# Mutating a minibinder against ferric uptake regulation protein

Target, ferric uptake regulation protein: MMVIIQNVGQYLLDNGIKPSIQRIKIFDFLMKNHEHPTVDKIFLSLSDEIPTLSKTTVYNTLKLFQSQGIVNIVNIEDHETRYDCDTSFHGHFKCLECKNLYDFELENTELNINKFEGFKITESHYYLKGLCKSCLSNKI

Starting binder: GNENGKRYFEGMSELNLIVAFANPDEEDEEELVKDLKALGFTEKEVREFVRFAKKEYKKVLKGDEEALKRLKKALKELYETFLRRNQ

Predicted structure:
Amino acid sequence: MMVIIQNVGQYLLDNGIKPSIQRIKIFDFLMKNHEHPTVDKIFLSLSDEIPTLSKTTVYNTLKLFQSQGIVNIVNIEDHETRYDCDTSFHGHFKCLECKNLYDFELENTELNINKFEGFKITESHYYLKGLCKSCLSNKI
Amino acid sequence: GNENGKRYFEGMSELNLIVAFANPDEEDEEELVKDLKALGFTEKEVREFVRFAKKEYKKVLKGDEEALKRLKKALKELYETFLRRNQ
Repeated sequence: MMVIIQNVGQYLLDNGIKPSIQRIKIFDFLMKNHEHPTVDKIFLSLSDEIPTLSKTTVYNTLKLFQSQGIVNIVNIEDHETRYDCDTSFHGHFKCLECKNLYDFELENTELNINKFEGFKITESHYYLKGLCKSCLSNKI
Repeated sequence: GNENGKRYFEGMSELNLIVAFANPDEEDEEELVKDLKALGFTEKEVREFVRFAKKEYKKVLKGDEEALKRLKKALKELYETFLRRNQ
């Protein structure tokens, strides 16, 4: 799954977010990096090019993006929040050895949610955990 | 030179930089001042550029193509000034 936005500044404006250089750079990083990064990864990757960037600014920016619906969190692990600018419904696989996250499409997946008729569902996640092919091969 | 400072400017399209300089709130402008001071600009230079960008961008929104050319030229001059001061 790929998100391509040609003018990040205008995209932020269209989604009710006043663009700043730091906000534009954080979103651009998410768009160009398919790893679903954490706050720490984003901070470390951008801190050299943005002299005053702080982890607090990164965190607050990501919460703002989430509140405006242009970024989703990936809560596959306690204490390891990752961020995904692809907001389409899709699944995530986490390898428990190398810690890599993989996207996959949920084709022909139908959930029976009739039990929740009259409920308001505010988010939905599909997570798999296990060993990737490479890590499983290394154990043999 | 300062490769990290180059990425501050080069990691964004020209249009993204124009939009960011022309639309800061007070907190955004303070971030710009602090970031650009770390890159060798004075507070006065940064605030004057922001004021200029805001004024010209209003004209751009009304279809003034010459205002856009002035903004692009001023942004290029800003980047060239950074390069000269950080050699």

Every structure and binding outcome here is computed, not measured.

## N23Y

The binder's loop residue N23 only grazes target K18 and P19. Is predicted binding preserved, improved or reduced following N23Y?

Roughly preserved, so the starting design stays. Y23 packs against target L13 and P19, but the added contact brings no clear benefit.

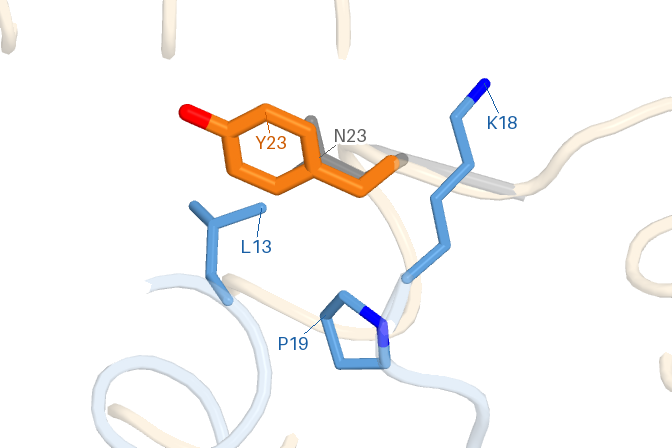
N23Y beside target L13, K18 and P19, with the old side chain gray, the new one orange and target residues blue. These views use one predicted model apiece and draw its polar contacts as dashes; the discussion ignores those that don't recur across predictions.

## G11N

G11, in the binder's first helix, brushes target K25 and D28. What is your best estimate: does G11N strengthen, weaken or preserve binding?

Preserves it, by this estimate, and the mutation is not kept. N11 hydrogen-bonds to target E49, perhaps gaining little over bonding to water.

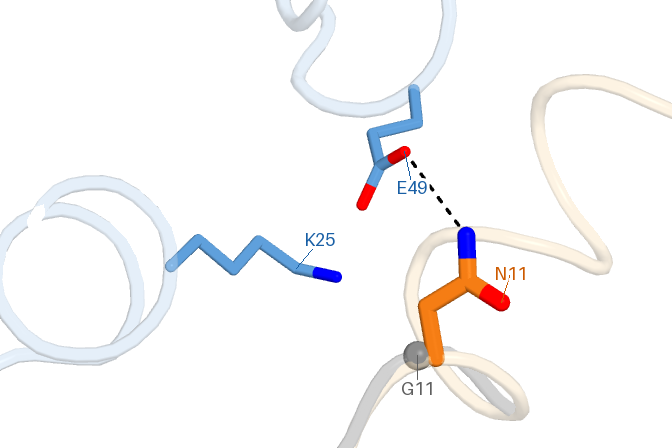
G11N near target K25 and E49.

## R7K+A20I+D35M

Binder R7 forms a salt bridge with target E49, and its backbone hydrogen-bonds to target K25. In helix 2, A20 rests on target I21. In helix 3, D35 lies against target P51 and T52 and hydrogen-bonds to Q22 and T52. Is R7K+A20I+D35M a predicted gain in affinity?

No, modelled affinity falls sharply, and the design is dropped. No reliable bound structure emerges, and the three effects cannot be separated.

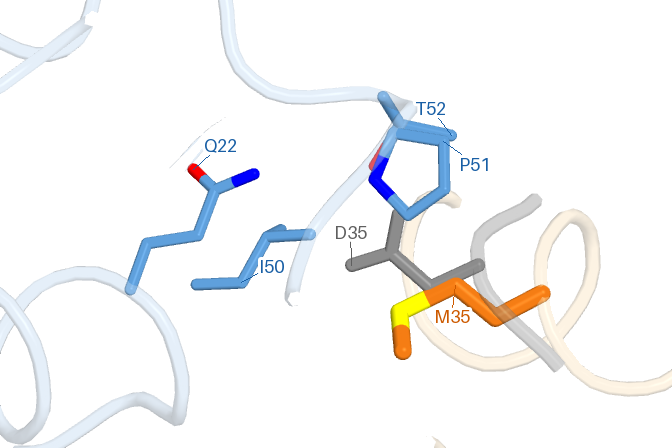
D35M with target Q22, I50, P51 and T52.

## D35H

Binder D35 hydrogen-bonds to both the side chain and backbone of target T52. Is predicted binding preserved, improved or reduced by D35H alone?

Greatly reduced, so D35 stays. The binder's placement becomes uncertain. A bulky histidine ring probably cannot reproduce the bonds of a compact carboxylate.

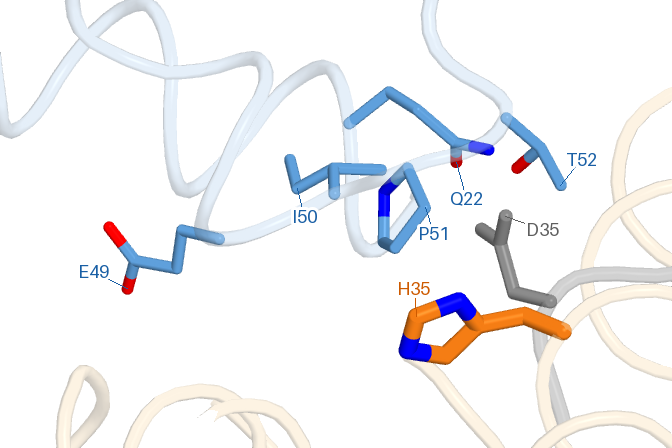
D35H beside target Q22, P51 and T52.

## N23Y+E31D+L39F

These three binder residues make only glancing contact: N23 with target K18 and P19 and, from helix 3, E31 with target S20, Q22 and T52, and L39 with target P51. Would you estimate that N23Y+E31D+L39F strengthens, weakens or preserves binding?

Strengthens, by this estimate, making it the best design so far. Y23 packs against target L13 and P19, D31 against T52 and F39 against P51, although binder D35 loses its bond to target Q22. Closer packing may explain the gain, since aromatic rings sit well on proline, but no single mutation can take the credit.

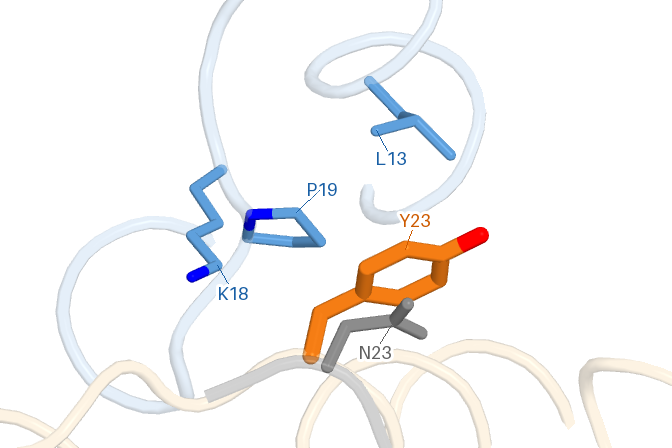
N23Y with target L13, K18 and P19.

## R7M+Y8K+K34R

Binder R7 pairs with target E49, its neighbor Y8 packs against target I21, and both backbones bond to target K25. In helix 3, K34 leans on target T52. Is R7M+Y8K+K34R predicted to gain affinity?

No, computed affinity drops steeply, and none of the mutations is kept. There is no dependable complex to inspect, though removing both a salt bridge and an aromatic ring is plausibly costly.

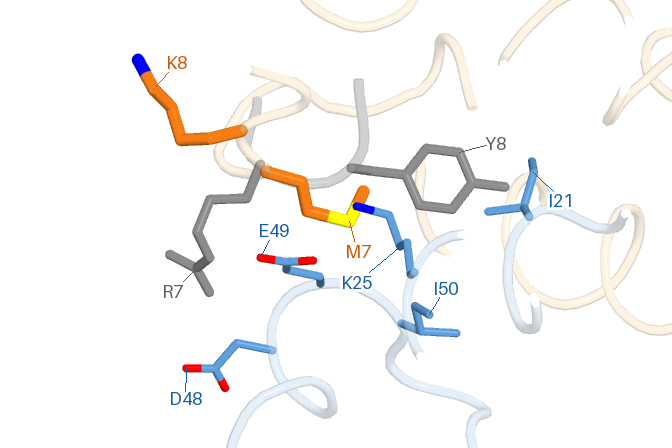
R7M and Y8K near target I21, K25 and E49.

## Y8D

Here only binder Y8, which covers target I21 from helix 1, changes. Does Y8D leave predicted binding preserved, improved or reduced?

Heavily reduced, with no convincing binding mode, so Y8 stays. A short, charged aspartate is probably a poor partner for the hydrophobic isoleucine.

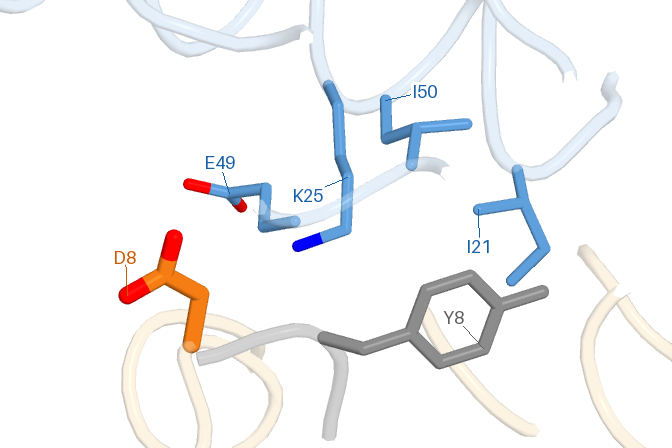
Y8D laid onto the earlier design's pose, near target I21, K25 and E49.

## Y8H

Another ring now replaces the binder tyrosine that meets target I21. At your best guess, does Y8H strengthen, weaken or preserve binding?

Weakens it greatly, by this estimate, and it is set aside. The bound arrangement is unresolved, but histidine may be too small and polar to stand in for tyrosine.

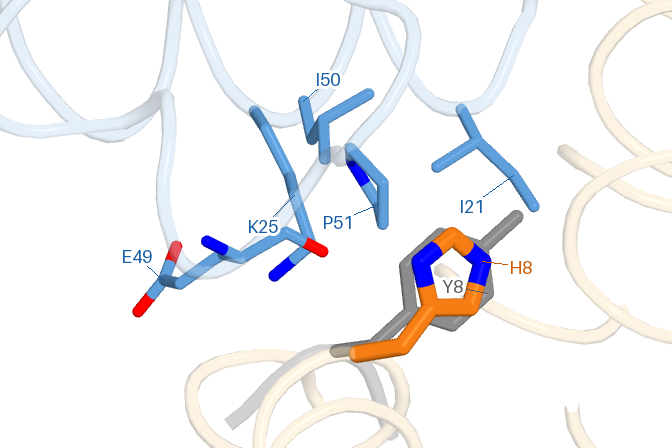
Y8H beside target I21, K25 and P51.

## N4K+E26P+D31Y

In the binder's first helix, N4 touches target D48 and hydrogen-bonds to its backbone. In helix 3, E26 has no lasting target contact, while D31 meets target T52. Does N4K+E26P+D31Y bring a predicted affinity gain?

No, it reduces modelled affinity and is dropped. K4 forms a salt bridge with target D48 in place of the backbone bond, Y31 packs against target Q22 and T52, and P26 stays out of steady contact. Binder R7 and D25 also gain salt bridges to target D48 and R23, respectively. These contacts do not explain the loss.

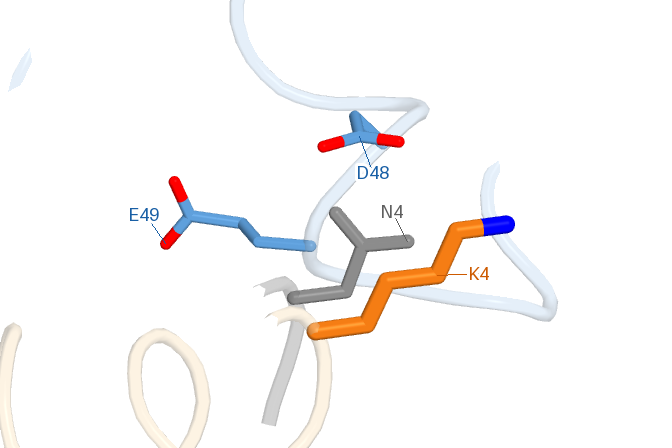
N4K near target D48 and E49.

## N4Y+R7H+Y8M

Along helix 1, binder N4, R7 and Y8 engage target D48, E49 and I21, respectively. Is predicted binding preserved, improved or reduced after N4Y+R7H+Y8M?

Reduced by a wide margin, so all three are discarded. The binder cannot be placed reliably. Losing Y8 may be enough, given the single mutations there, but the others could contribute.

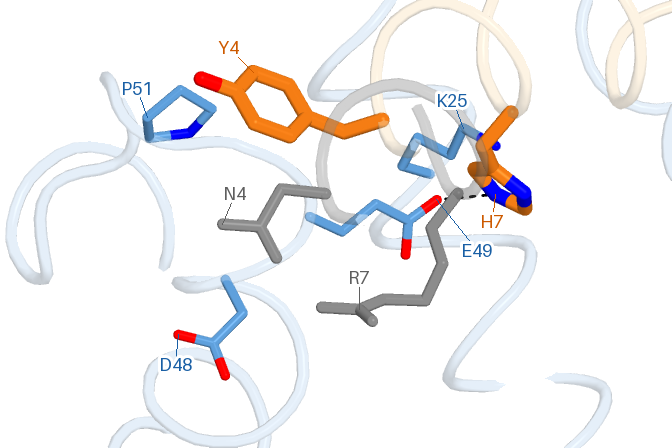
N4Y and R7H with target K25, D48 and E49.

## D35Q

Binder D35 sits against target P51 and bonds to the backbone and side chain of T52. Do you expect D35Q to strengthen, weaken or preserve binding?

The prediction is much weaker binding, with no trustworthy structure, and D35 remains. Glutamine can hydrogen-bond too, which suggests that aspartate's shorter reach or negative charge matters.

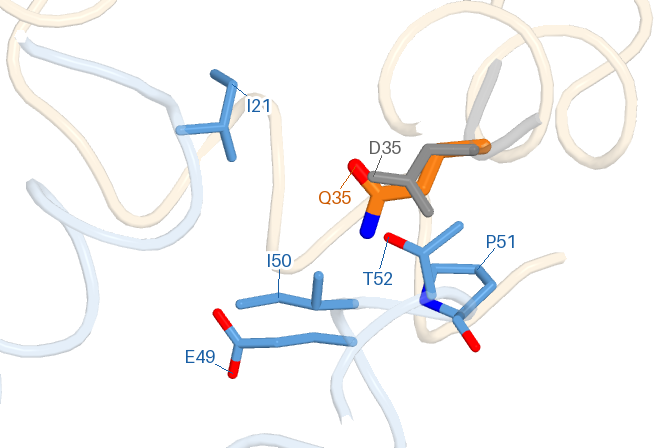
D35Q laid onto the earlier design's pose, near target I21, P51 and T52.

## G11Y+N16I+D28E

Binder G11 skims target K25, D28 and K32. In helix 2, N16 hydrogen-bonds to the target backbone at V8 and G9 and touches I24. The binder's own D28, in helix 3, contacts target S20 and forms a salt bridge with R23. Is G11Y+N16I+D28E a predicted gain in affinity?

No, computed affinity is far lower, and the design is dropped. Isoleucine's side chain cannot make asparagine's hydrogen bonds, but with three mutations and an uncertain complex, that is only one candidate cause.

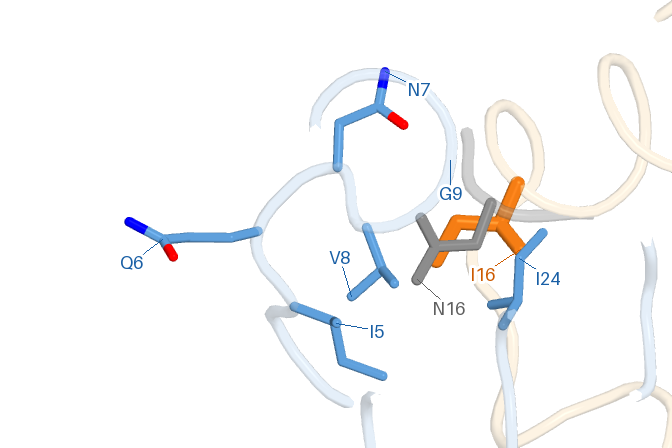
N16I beside target N7, V8, G9 and I24.

## A20E

The methyl group of binder A20 rests against target I21. Is modelled binding preserved, improved or reduced following A20E?

Severely reduced, so A20 stays. No clear docking arrangement emerges. A long, charged glutamate probably fits poorly against this hydrophobic spot.

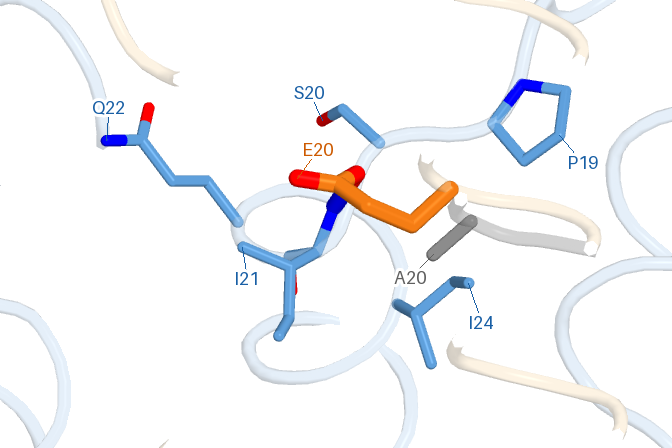
A20E among target P19, S20, I21 and I24.

## N16Q+K34R+D35L

Binder N16 bonds to the target backbone at V8 and G9, while K34 and D35 both contact target T52. Would you estimate that N16Q+K34R+D35L strengthens, weakens or preserves binding?

Weakens it greatly, by this estimate, and nothing carries forward. The structure is too uncertain to read. Leucine cannot supply D35's hydrogen bonds, a likely cost, though this design does not isolate it.

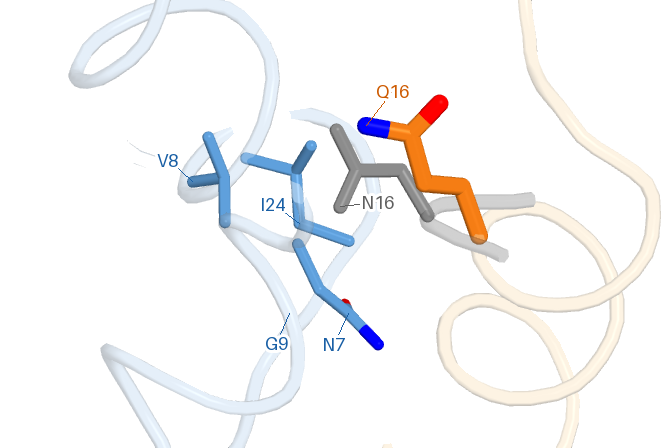
N16Q near target N7, V8, G9 and I24.

## Y23L

In the best design so far, loop residue Y23 lies on target L13 and P19. Is Y23L predicted to be a gain-of-affinity mutation?

Yes, modelled affinity improves, and L23 is carried forward. It touches the same two target residues, so the contacts alone do not explain the gain. Leucine may fit this nonpolar patch more neatly than the larger, hydroxyl-bearing tyrosine.

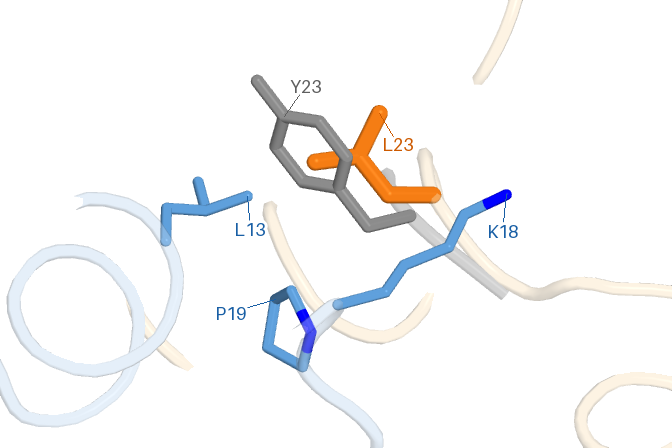
Y23L with target L13, K18 and P19.

## V19L

V19, in the binder's second helix, packs against target P19. Is predicted binding preserved, improved or reduced with V19L?

Greatly improved, and this becomes the best design so far. L19 keeps the contact with target P19 and also reaches G9 and Q10, while binder S13 and N16 gain hydrogen bonds to target N7. The longer side chain probably fills space that valine leaves open, and leucine's greater preference for helices may help.

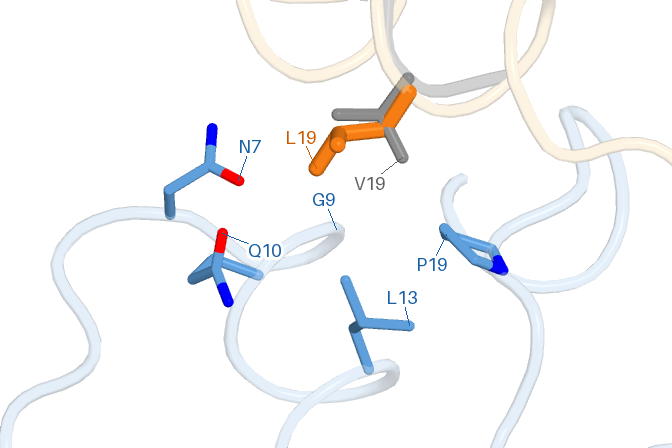
V19L among target N7, G9, Q10, L13 and P19.

## R7K+N16D+A20V

Binder R7 has its salt bridge to target E49, N16 bonds to target N7 and the G9 backbone, and A20 touches target S20 and I21. What is your estimate: does R7K+N16D+A20V strengthen, weaken or preserve binding?

Roughly preserves it, by this estimate, so the best design so far is unchanged. D16 and V20 keep their predecessors' contacts, and K7 still touches target E49 without the salt bridge. Binder F9 gains contact with target I21, but N4 loses its bond to the target D48 backbone, and M12 and L23 lose packing against target K25 and P19, respectively. The replacements may be similar enough in shape for small gains and losses to cancel.

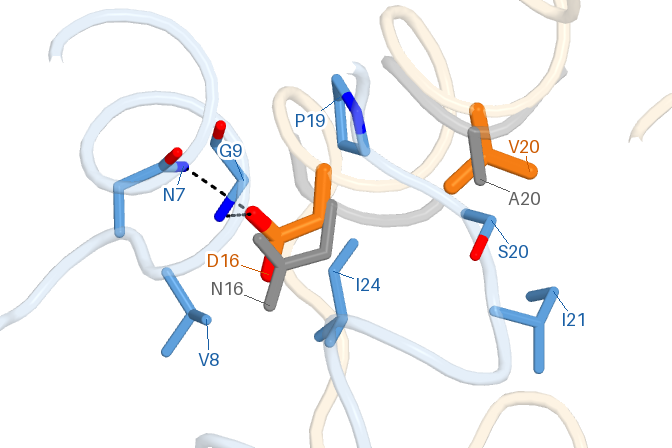
N16D and A20V with target N7, G9, S20, I21 and I24.

## D35I

Binder D35 still packs against target P51 and T52 and hydrogen-bonds to the latter. Does D35I offer a predicted gain in affinity?

No, computed affinity falls a long way, and D35 is retained. I35 touches target T52 without hydrogen bonding, and binder D31 and A38 lose their contacts with target T52 and P51, respectively. Aspartate's bonds seem to hold this stretch of helix 3 in place.

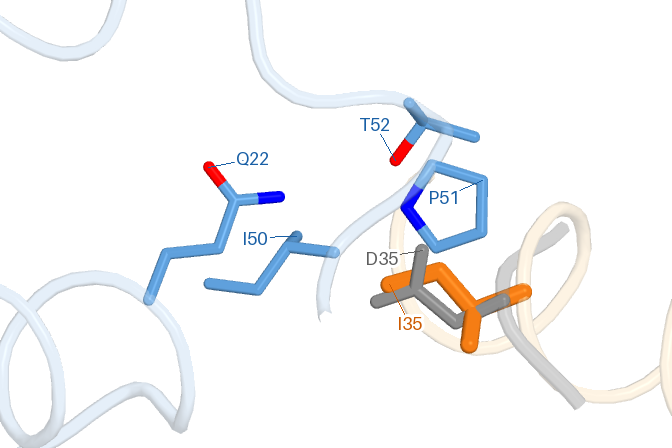
D35I near target Q22, I50, P51 and T52.

## L15M+K34L+D35Y

Binder L15, in helix 2, rests on target N7, while K34 and D35 meet target T52. Is predicted binding preserved, improved or reduced following L15M+K34L+D35Y?

Sharply reduced, with no credible bound structure, and the design is dropped. This fits the other replacements of D35, although the accompanying mutations may share the blame.

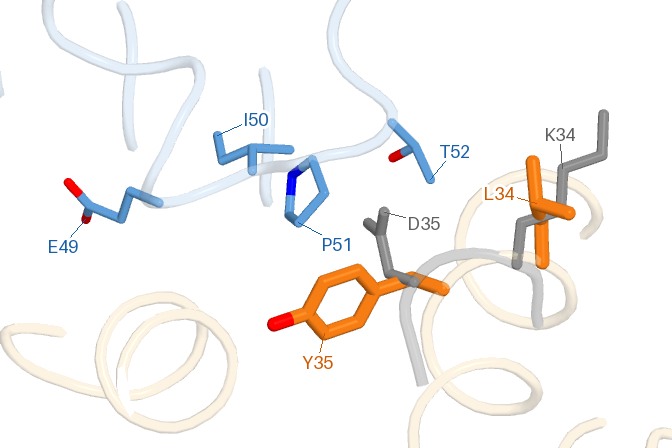
D35Y and K34L beside target E49, I50, P51 and T52.

## What this target wants from a binder

The best design overall carries V19L+N23L+E31D+L39F. It is predicted to bind far better than the start, and its interface is modelled with confidence.

Final binder: GNENGKRYFEGMSELNLILAFALPDEEDEEDLVKDLKAFGFTEKEVREFVRFAKKEYKKVLKGDEEALKRLKKALKELYETFLRRNQ

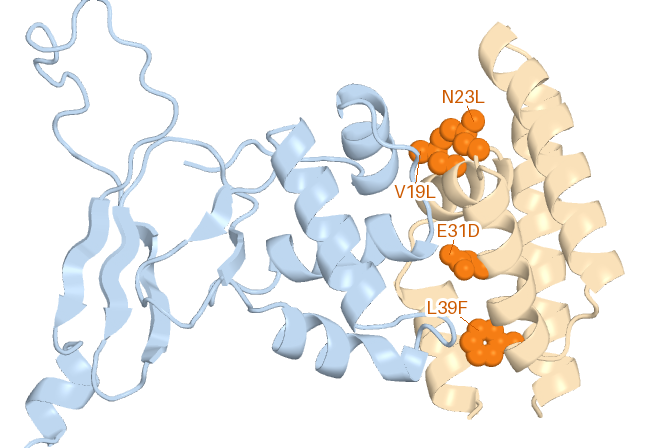
The whole complex, with the target pale blue, the binder pale orange and the side chains of V19L+N23L+E31D+L39F as orange spheres.

The predictions favor well-fitted nonpolar side chains over the target's hydrophobic patches. Leucine at binder position 19 spans target G9, Q10 and P19, and leucine at 23 covers L13 and P19. Each improves predicted binding as a single mutation. Around target I21, the binder uses Y8, M12 and a small, uncharged residue at 20. Binder A38 and F39 cover target P51, and D31 meets T52, though F39 and D31 are supported only as part of a group.

Short polar side chains appear to anchor that packing. The predictions strongly favor aspartate at binder position 35, bonded to target T52. At 16, asparagine bonds to target N7 and the G9 backbone, and aspartate is tolerated in one combination. Binder R7 and D28 add salt bridges to target E49 and R23, though neither is tested alone.

The predictions argue against replacing binder D35, even with another polar residue, trading Y8 for something smaller and more polar, or putting glutamate at 20. They also caution against adding contacts for their own sake, since new hydrogen bonds and salt bridges can come with unchanged or weaker predicted binding.